# Antibody substitutions against a peptidase M1 C-terminal domain-containing protein

The target was a protein from bony vertebrates (Euteleostomi) containing a peptidase M1 leukotriene A4 hydrolase/aminopeptidase C-terminal domain, and the sequence used may represent just one domain of it. The site was a largely helical surface mixing charged and hydrophobic side chains.

Target sequence: MALDRELKRSRERKRRIDGDRQIEVRHRWCELVVKHKYAQAYGDVEHFLIHDQAMGVYLYGELMVQEDSRQQALARRCLSLVQNEMDQSARRVVEEMVL

The binder was an antibody Fv, made of heavy-chain (HC) and light-chain (LC) variable domains. Residues are numbered sequentially along each chain, without an antibody numbering scheme.

Starting design: VH: QVQLKESGPGLVAPSQSLSITCTVSGFSLTDYGVHWVRQPPGKGLEWLGIIWYGDSKRYDSALMSRLSISKDNSKSQVFLKMNSLQSTDTAMYYCASDGDDNPDLLEYWGQGTLVTVSA VL: DVLMTQTPLSLPVSLGDQASISCRSSQIVRTRRGKNLLEWYLQKPGQSPKLLIYKASKRFSGVPDRFSGSGSGTDFTLKISGVEAEDLGVYYCFQNLVYPLTFGGGTQLEIK

Backbone model:
């Protein structure tokens, strides 16, 4: 009940924001998805980590600390796709958390 | 009741393209990944690739230049395409999906479809 | 790519025997958090493969307790205590950590 309302409000804010602030809204959405294990939207987390890499470092950490098999697999899969394209300092931090 | 069913062309000439459709029911392609696996007659299983929730994909290294995996979530279909077929591509082709508790596992399998590449 | 080597390739047994199948990976298939992403599948004649064991040692739902998996890192074993006729077929190990994901070559369990 509270989670559903929180997710609904977050989706409504996402629709109202444009341009560069859309990245912030997607990041906030992904944080809620991971925190509440909302598997129906793991595709959004996947897209974010692959396409918004500059903001993804903390989200990888969140995926790993949940101790959830699906979230940890999601982190490893996304990292395997972007690993060679990542900024070196971000890559080192993420690899230490995930691998 | 999770079900997967492969549908393919049966017989294909060398150098042509293969297209196989995996139709799924009992789960949503937005929530589960789907693997492709093949087995040449009398030989072992070969993993071909996977497509994930947000359309990200990985392929077998040796075949990736010839393989393409795609899906249509609204039709509950996953597609395998392979170009430049050779006789060594003759195999039973399977699709398989993970389950809720076991990410990337090959938990549910289709019955397979035989594809024969014959001169 | 991670090479998965199974031994033996063929394992003849009498019904009721214990069977032991080895799988060795060319790279470690354990996560930093200690999860061995190694699976065992059985393919009976004329059927699709079926999952038996995941995370090296966990039995999938409905799998009899005569099946047990063990091992870590690069060396894994599937044991079958009291082999029954329904256990006959080809056993495959599968690593699920490093892309591309890879199967072992298979071990055929057959009657002596």
């Amino acid at each position: 009940m509270a989670l559903d309302r929180e997710l609904k409000r977050s989706r409504e804010r996402k629709r109202r924001i444009d341009g560069d602030r859309q990245i912030e809204v997607r990041h906030r959405w992904c944080e809620l998805v991971v925190k509440h294990k909302y598997a129906q939207a793991y595709g959004d987390v996947e897209h974010f980590l692959i396409h918004d890499q500059a903001m993804g470092v903390y989200l990888y950490g969140e995926l790993m600390v949940q101790e959830d098999s699906r979230q940890q697999a999601l982190a490893r899969r996304c990292l395997s796709l972007v690993q060679n394209e990542m900024d070196q300092s971000a890559r080192r931090v993420v690899e230490e958390m995930v691998l | 009741q999770v079900q997967l069913k492969e549908s393919g062309p049966g017989l294909v000439a060398p150098s042509q393209s293969l297209s196989i459709t995996c139709t799924v029911s009992g789960f949503s392609l937005t929530d589960y990944g789907v693997h492709w696996v093949r087995q040449p007659p009398g030989k072992g299983l070969e993993w071909l690739g996977i497509i994930w929730y947000g359309d990200s994909k990985r392929y077998d290294s040796a075949l990736m230049s010839r393989l393409s995996i795609s899906k249509d979530n609204s039709k509950s279909q996953v597609f395998l395409k392979m170009n430049s077929l050779q006789s060594t591509d003759t195999a039973m082709y399977y699709c398989a999906s993970d389950g809720d508790d076991n990410p990337d596992l090959l938990e549910y399998w289709g019955q397979g479809t035989l594809v024969t590449v014959s001169a | 790519d991670v090479l998965m080597t199974q031994t033996p390739l063929s394992l003849p047994v009498s019904l009721g025997d214990q069977a032991s199948i080895s799988c060795r990976s060319s790279q470690i298939v354990r996560t930093r958090r200690g999860k061995n992403l190694l699976e065992w599948y059985l393919q009976k004649p004329g059927q699709s493969p079926k999952l038996l064991i995941y995370k090296a040692s966990k039995r999938f739902s409905g799998v009899p307790d005569r099946f047990s998996g063990s091992g870590s890192g690069t060396d894994f074993t599937l044991k079958i205590s009291g082999v029954e006729a329904e256990d006959l077929g080809v056993y495959y190990c599968f690593q699920n950590l490093v892309y591309p994901l890879t199967f072992g070559g298979g071990t055929q369990l057959e009657i002596k």

All structures and outcomes described here were predicted computationally, and none was tested experimentally.

In the starting model, HC CDR-H2 lay against target Y42, E46, L74, R77 and L81, while CDR-H3 met target S69, R70, A73 and R77. LC CDR-L1 reached target M64, E67 and the terminal L99. Each design was built on and compared with the baseline, the best design up to that point.

## Design 1: LC K35D

LC K35D left the ranking essentially unchanged. Neither lysine nor aspartate at this CDR-L1 position made a persistent target contact, which probably explains why reversing the charge mattered so little. The starting design remained the baseline.

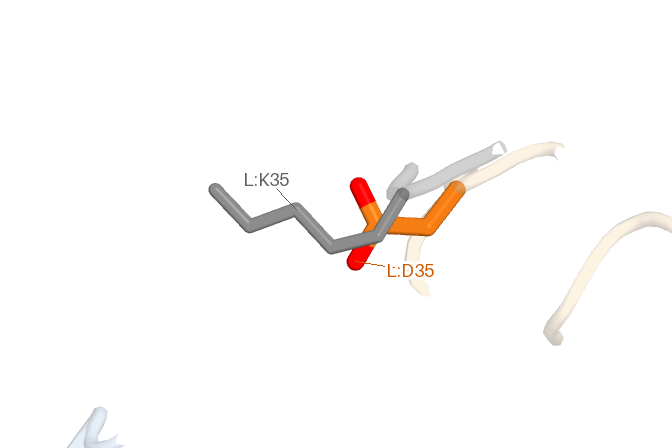
LC K35D, with no target residue near enough to draw; close-ups show the old side chain in gray, the new in orange and target residues in blue. Here and below, any dashes link polar atoms that lie close in one sampled model; the description keeps to bonds found in a majority of the models.

## Design 2: HC W52L

With HC W52L, predicted affinity increased greatly. In CDR-H2, tryptophan had rested against target R77 and L81, whereas leucine lay against target E46 and R77. Nearby, HC Y53 lost its contacts with target R77, HC D31 moved from target Q40 to A39 and Y42, and HC T30 picked up Q40.

Glutamate and arginine have nonpolar stems beneath their charged tips. Leucine may have fitted these stems better than the broad indole ring did, letting the neighboring loops settle differently. This design became the baseline.

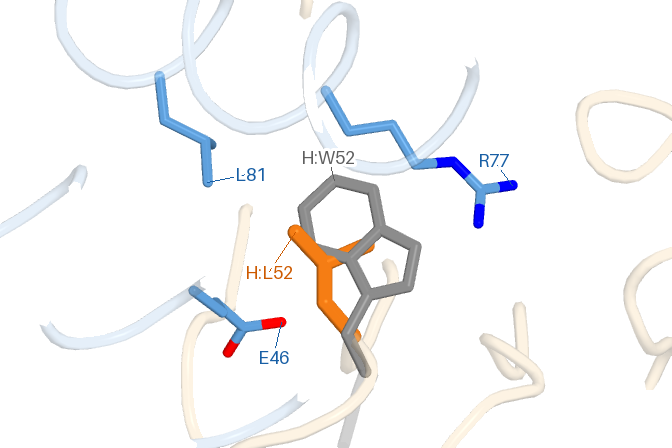
HC W52L with target E46, R77 and L81.

## Design 3: HC D55G

HC D55G performed about as well as the baseline in silico. Both residues hydrogen-bonded to target E46 through the CDR-H2 backbone, so the aspartate side chain appeared dispensable. HC Y53 regained a hydrogen bond to target R77 without evident benefit, and the substitution was not kept.

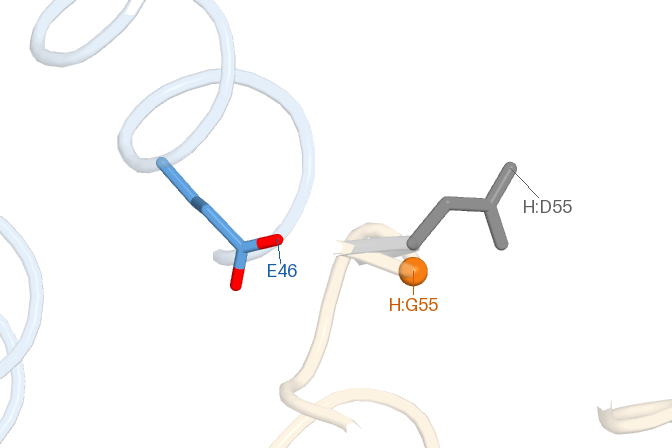
HC D55G with target E46.

## Design 4: HC L52V, G54N and R58L

Together, HC L52V, G54N and R58L ranked far lower. No reliable binding geometry emerged. In the baseline, these CDR-H2 positions had supplied the leucine against target E46 and R77, a backbone hydrogen bond to E46, and an arginine touching target L81 and bonding to its backbone. Valine has less reach than leucine, and asparagine could crowd a turn built around glycine, but the effects could not be separated. All three were discarded.

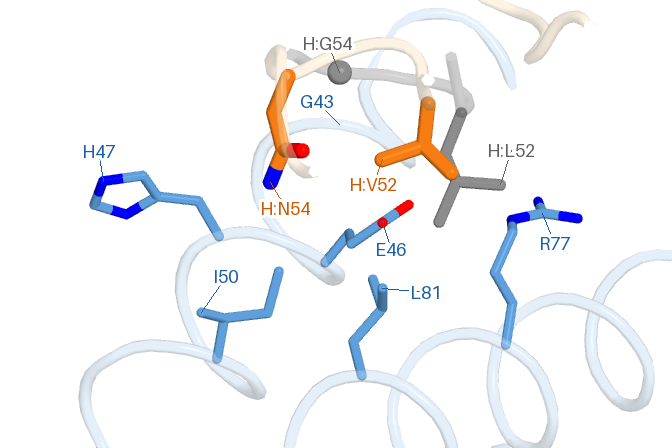
HC L52V and G54N with target residues including E46, R77 and L81.

## Design 5: HC Y53F

HC Y53F was computed to be unfavorable. The CDR-H2 tyrosine had nestled against target Y42, R70 and L74 and hydrogen-bonded to the R70 backbone. Phenylalanine retained Y42, L74 and the main-chain bond to target E46, but exchanged R70 for A73. HC P103 also lost touch with target R70.

The two side chains differ only by a hydroxyl, which suggested that this group anchored the ring to the target backbone. New contacts elsewhere did not compensate, and tyrosine stayed.

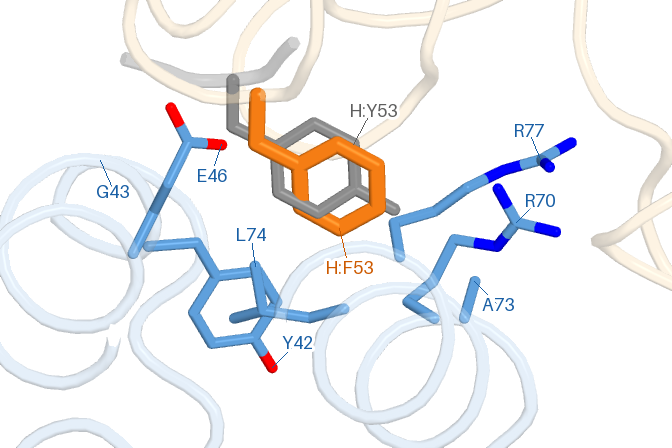
HC Y53F with target residues including Y42, R70, A73 and L74.

## Design 6: HC P103D

Predicted affinity decreased sharply with HC P103D. The CDR-H3 proline had sat against target S69, R70 and A73, with a backbone hydrogen bond to R77; the aspartate variant could not be placed confidently. Proline both restrains a loop and offers a compact nonpolar surface. Losing those properties probably outweighed any attraction between aspartate and the nearby target arginines. The baseline was unchanged.

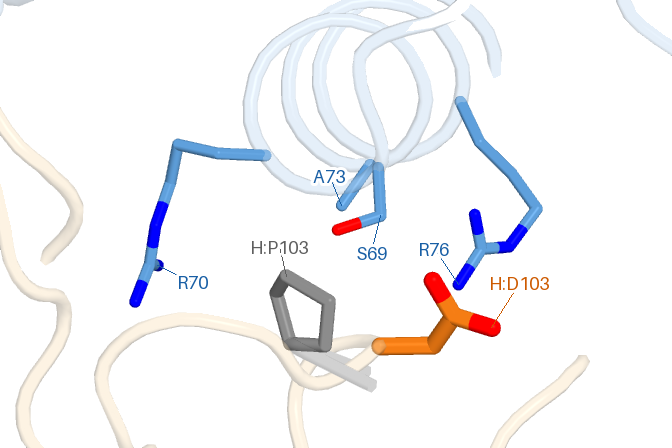
HC P103D with target S69, R70, A73 and R76.

## Design 7: HC Y53T with LC T31I and R32Q

The combination of HC Y53T, LC T31I and LC R32Q underperformed severely in silico. It yielded no dependable model of the complex. Threonine removed the aromatic ring lying against target Y42, R70 and L74. In CDR-L1, LC T31 had touched target L99, and LC R32 had formed a salt bridge with target E96 that neutral glutamine could not reproduce. Any of these changes might have contributed, and none was retained.

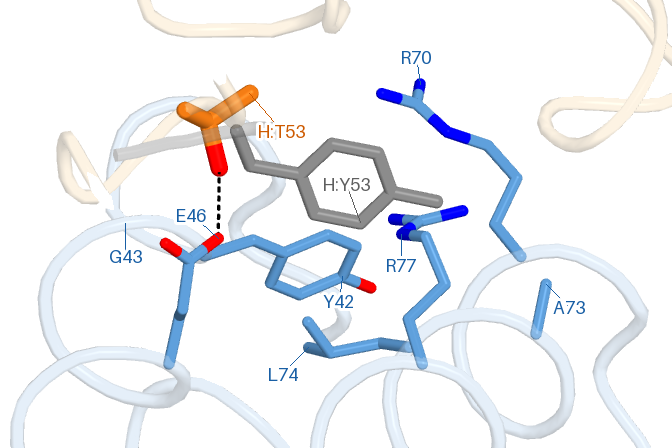
HC Y53T with target residues including Y42, R70 and L74.

## Design 8: HC P103N and D104E with LC R33K

HC P103N, HC D104E and LC R33K ranked lower as a set. Asparagine kept the contact with target R70 and the backbone bond to R77 but lost S69 and A73. HC D104 had formed salt bridges with both target R76 and R77; glutamate bridged only R76, while touching A73. The LC lysine still met target L99, but backbone bonds to target M97 and L99 gave way to one with E96.

Two of these substitutions conserved charge yet changed partners, showing how side-chain geometry can matter, although no single cause was isolated. The baseline stood.

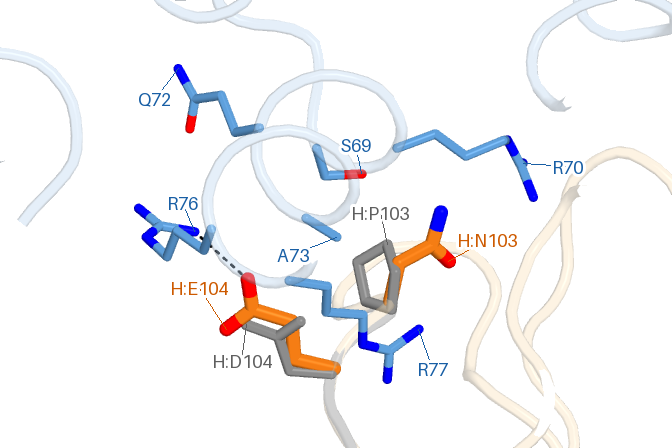
HC P103N and D104E with target residues including R70, A73, R76 and R77.

## Design 9: HC D31T and G99L with LC R32N

HC D31T, HC G99L and LC R32N were together computed to be highly unfavorable. In CDR-H1, threonine lost the aspartate's salt bridge to target R70 and its contact with Y42. In CDR-H3, the backbone bonds from HC positions 99 and 100 to target R70 disappeared. LC N32 traded the salt bridge with target E96 for contacts with target L99.

A new salt bridge between LC R33 and target E67 did not rescue the design. The thinning of the network around target R70 was a plausible shared cause, and the set was dropped.

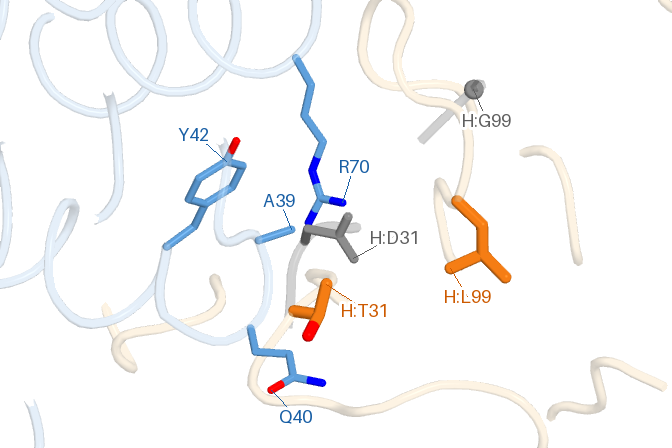
HC D31T and G99L with target A39, Q40, Y42 and R70.

## Design 10: HC D98F

HC D98F ranked far below the baseline. The CDR-H3 aspartate had formed a salt bridge with target R77, and with phenylalanine the binding orientation became uncertain. A large, uncharged ring probably suited neither the available space nor the positive charge of target R70 and R77. Aspartate was kept.

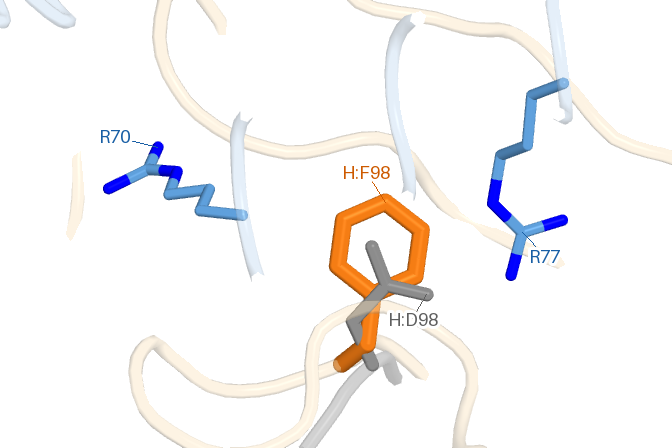
HC D98F with target R70 and R77.

## Design 11: HC L52G and Y53F with LC R32T

When HC L52G, HC Y53F and LC R32T were combined, predicted affinity decreased steeply. The complex had no credible predicted arrangement. Glycine removed the side chain meeting target E46 and R77, phenylalanine lacked the hydroxyl for the R70 backbone, and threonine could not form a salt bridge with target E96. HC Y53F had already been unfavorable alone, but the other two contributions were unresolved. The baseline did not change.

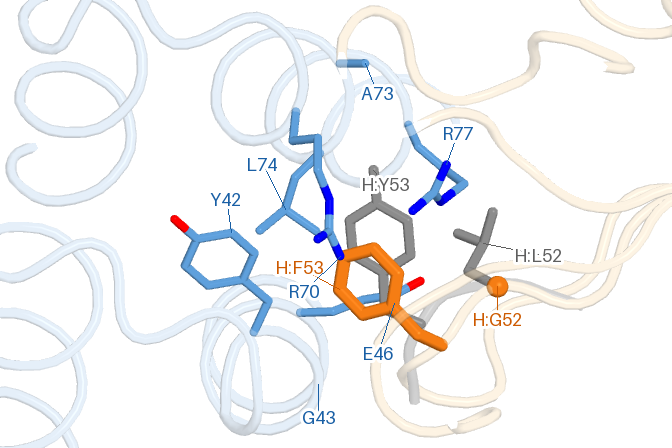
HC L52G and Y53F with target residues including Y42, E46, R70 and R77.

## Design 12: HC D98E

HC D98E underperformed in silico. Glutamate preserved the salt bridge to target R77 and added packing against it, while HC D31 lost its packing against target R70. Charge alone was evidently insufficient: the extra methylene may have disturbed the fit around the two arginines. The substitution was not adopted.

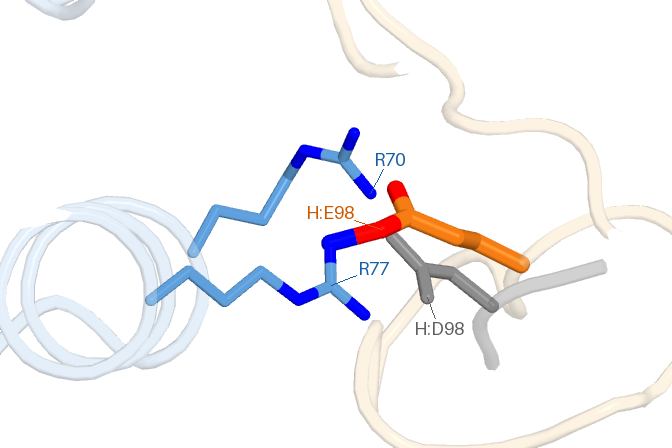
HC D98E with target R70 and R77.

## Design 13: HC R58D

Predicted affinity hardly changed with HC R58D. Aspartate at this CDR-H2 position still touched target L81, although the arginine's hydrogen bond to the L81 backbone was gone. That bond and the positive charge therefore seemed to contribute little. Arginine remained in the baseline.

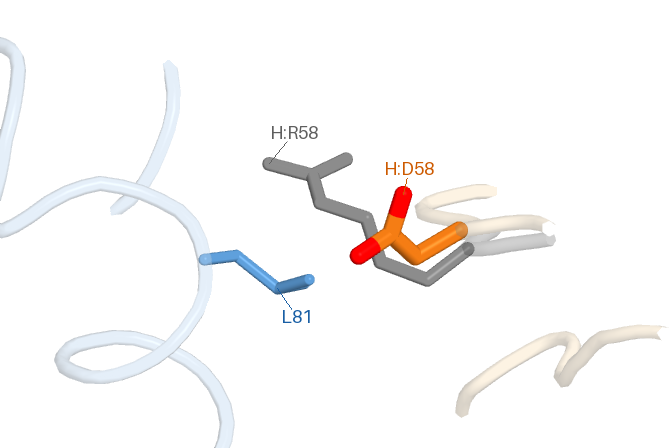
HC R58D with target L81.

## Design 14: LC Y99L

LC Y99L outperformed the baseline in silico. In CDR-L3, tyrosine had contacted only target S80, whereas leucine reached both S80 and L81. LC N96 gained a hydrogen bond to target R77, and HC D104 packed against R76. Meanwhile, HC D98 lost its salt bridge to target R77 and HC D101 its backbone bond to S69.

The branched aliphatic side chain probably complemented target L81 better, and the rearrangement was favorable despite the lost polar contacts. The new baseline carried HC W52L and LC Y99L.

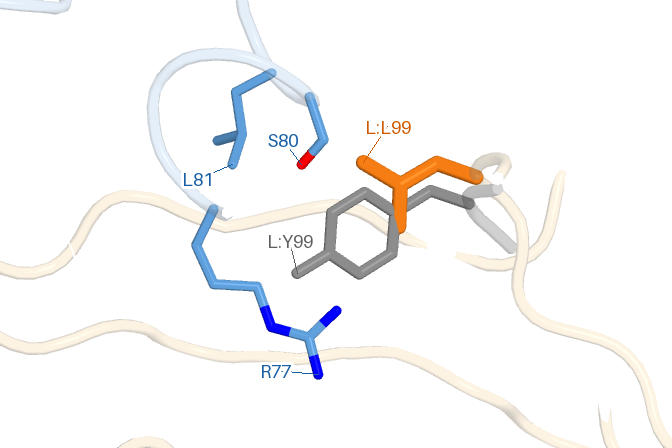
LC Y99L with target R77, S80 and L81.

## Design 15: HC R58K and P103L with LC L97S

HC R58K, HC P103L and LC L97S together ranked much lower. Lysine kept contact with target L81 but lost the backbone bond. Leucine only grazed target S69, where proline had covered S69, R70 and A73, and HC G99 lost its backbone bond to R70. LC position 97, in CDR-L3, remained at the fringe of target R76.

Given the earlier results at HC positions 58 and 103, proline loss was the likeliest cause, though it was not isolated here. None of the three was carried forward.

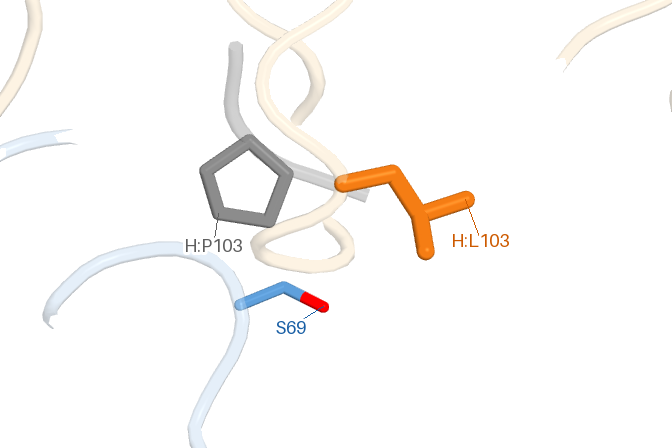
HC P103L with target S69, the old binder overlaid on the new pose.

## Design 16: HC D98E in the LC Y99L background

On the updated baseline, HC D98E decreased predicted affinity. Here aspartate only brushed target R70, and glutamate only brushed R77. Contacts shifted elsewhere, with HC L52 losing target L81 and HC D31 moving from target A39 to Q40. The marginal direct contacts did not explain the result, but two unfavorable outcomes suggested a preference for the shorter acid, which was retained.

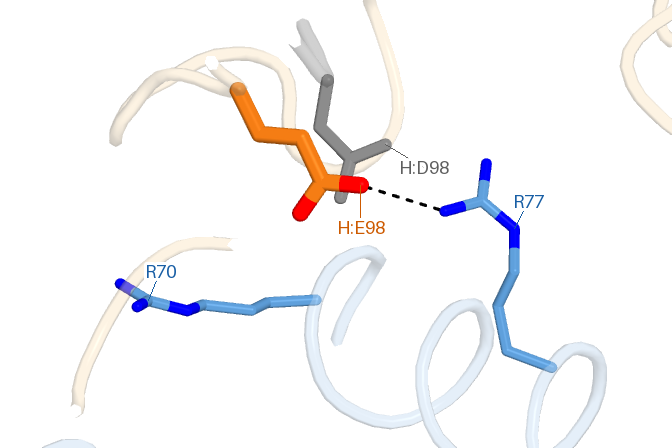
HC D98E with target R70 and R77.

## Design 17: HC G33V with LC F60A and L97F

HC G33V, LC F60A and LC L97F were jointly computed to be favorable. LC L97 had scarcely reached target R76, but phenylalanine lay against target R76 and L99 and made a backbone hydrogen bond to R76. HC D100 gained a salt bridge with target R70, and LC R32 gained contacts with target E96 and L99, while HC D31 lost its backbone bond to R70.

An aromatic face can pair well with both arginine and leucine, making LC F97 a plausible contributor. HC position 33 (CDR-H1) and LC position 60 (CDR-L2) had no lasting target contact before or after, but could have acted through loop shape. Credit belonged to the set, and all three were kept.

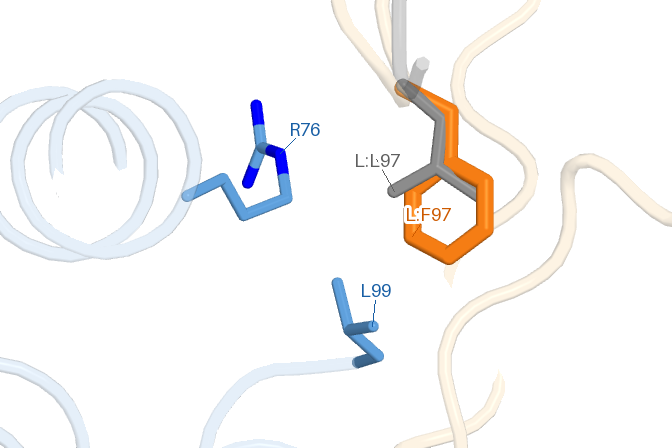
LC L97F with target R76 and L99, the old binder overlaid on the new pose.

## The final design

Design 17 was the best overall, carrying HC G33V and W52L with LC F60A, L97F and Y99L. It ranked far higher than the starting design, and its interface was predicted with confidence.

Final sequences: VH: QVQLKESGPGLVAPSQSLSITCTVSGFSLTDYVVHWVRQPPGKGLEWLGIILYGDSKRYDSALMSRLSISKDNSKSQVFLKMNSLQSTDTAMYYCASDGDDNPDLLEYWGQGTLVTVSA VL: DVLMTQTPLSLPVSLGDQASISCRSSQIVRTRRGKNLLEWYLQKPGQSPKLLIYKASKRASGVPDRFSGSGSGTDFTLKISGVEAEDLGVYYCFQNFVLPLTFGGGTQLEIK

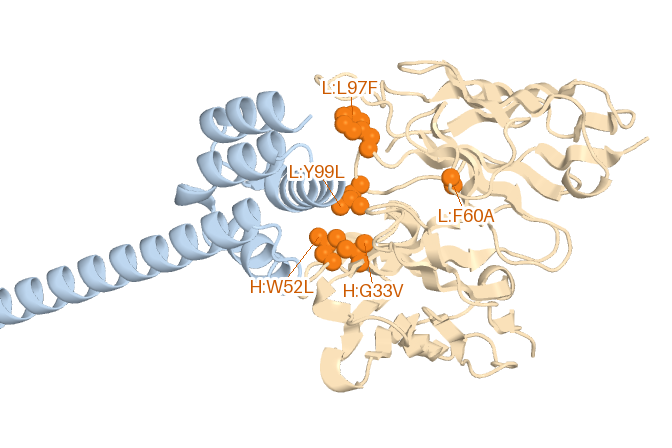
The final complex, with the target in pale blue, the binder in pale orange and side chains that differ from the start as orange spheres.

## What the predictions favored at this site

The predictions favored short acids facing the target's arginines. In the final model, HC D98 and D100 formed salt bridges with target R70, and HC D104 with R76 and R77. Target E46 was held by the backbone of HC positions 53 to 56 and by the HC S56 side chain. LC R32 and R33 paired with target E96 and E67, although their individual value was never isolated.

Among the packing positions, the models preferred leucine at HC 52 against target E46 and R77, and leucine at LC 99 against target R77, S80 and L81. They also preferred tyrosine at HC 53 against target Y42, R70 and L74, and proline at HC 103 beside target R70. Phenylalanine at LC 97, against target R76 and L99, was supported only as part of a combination.

The changes to avoid, by these predictions, were removing the HC Y53 hydroxyl, replacing HC P103, and putting a longer acid or an aromatic ring at HC 98. Shrinking HC 52 below leucine was also suspect, though tested only in combinations. LC 35, HC 55 and HC 58 each tolerated a drastic substitution and appeared to offer the most freedom.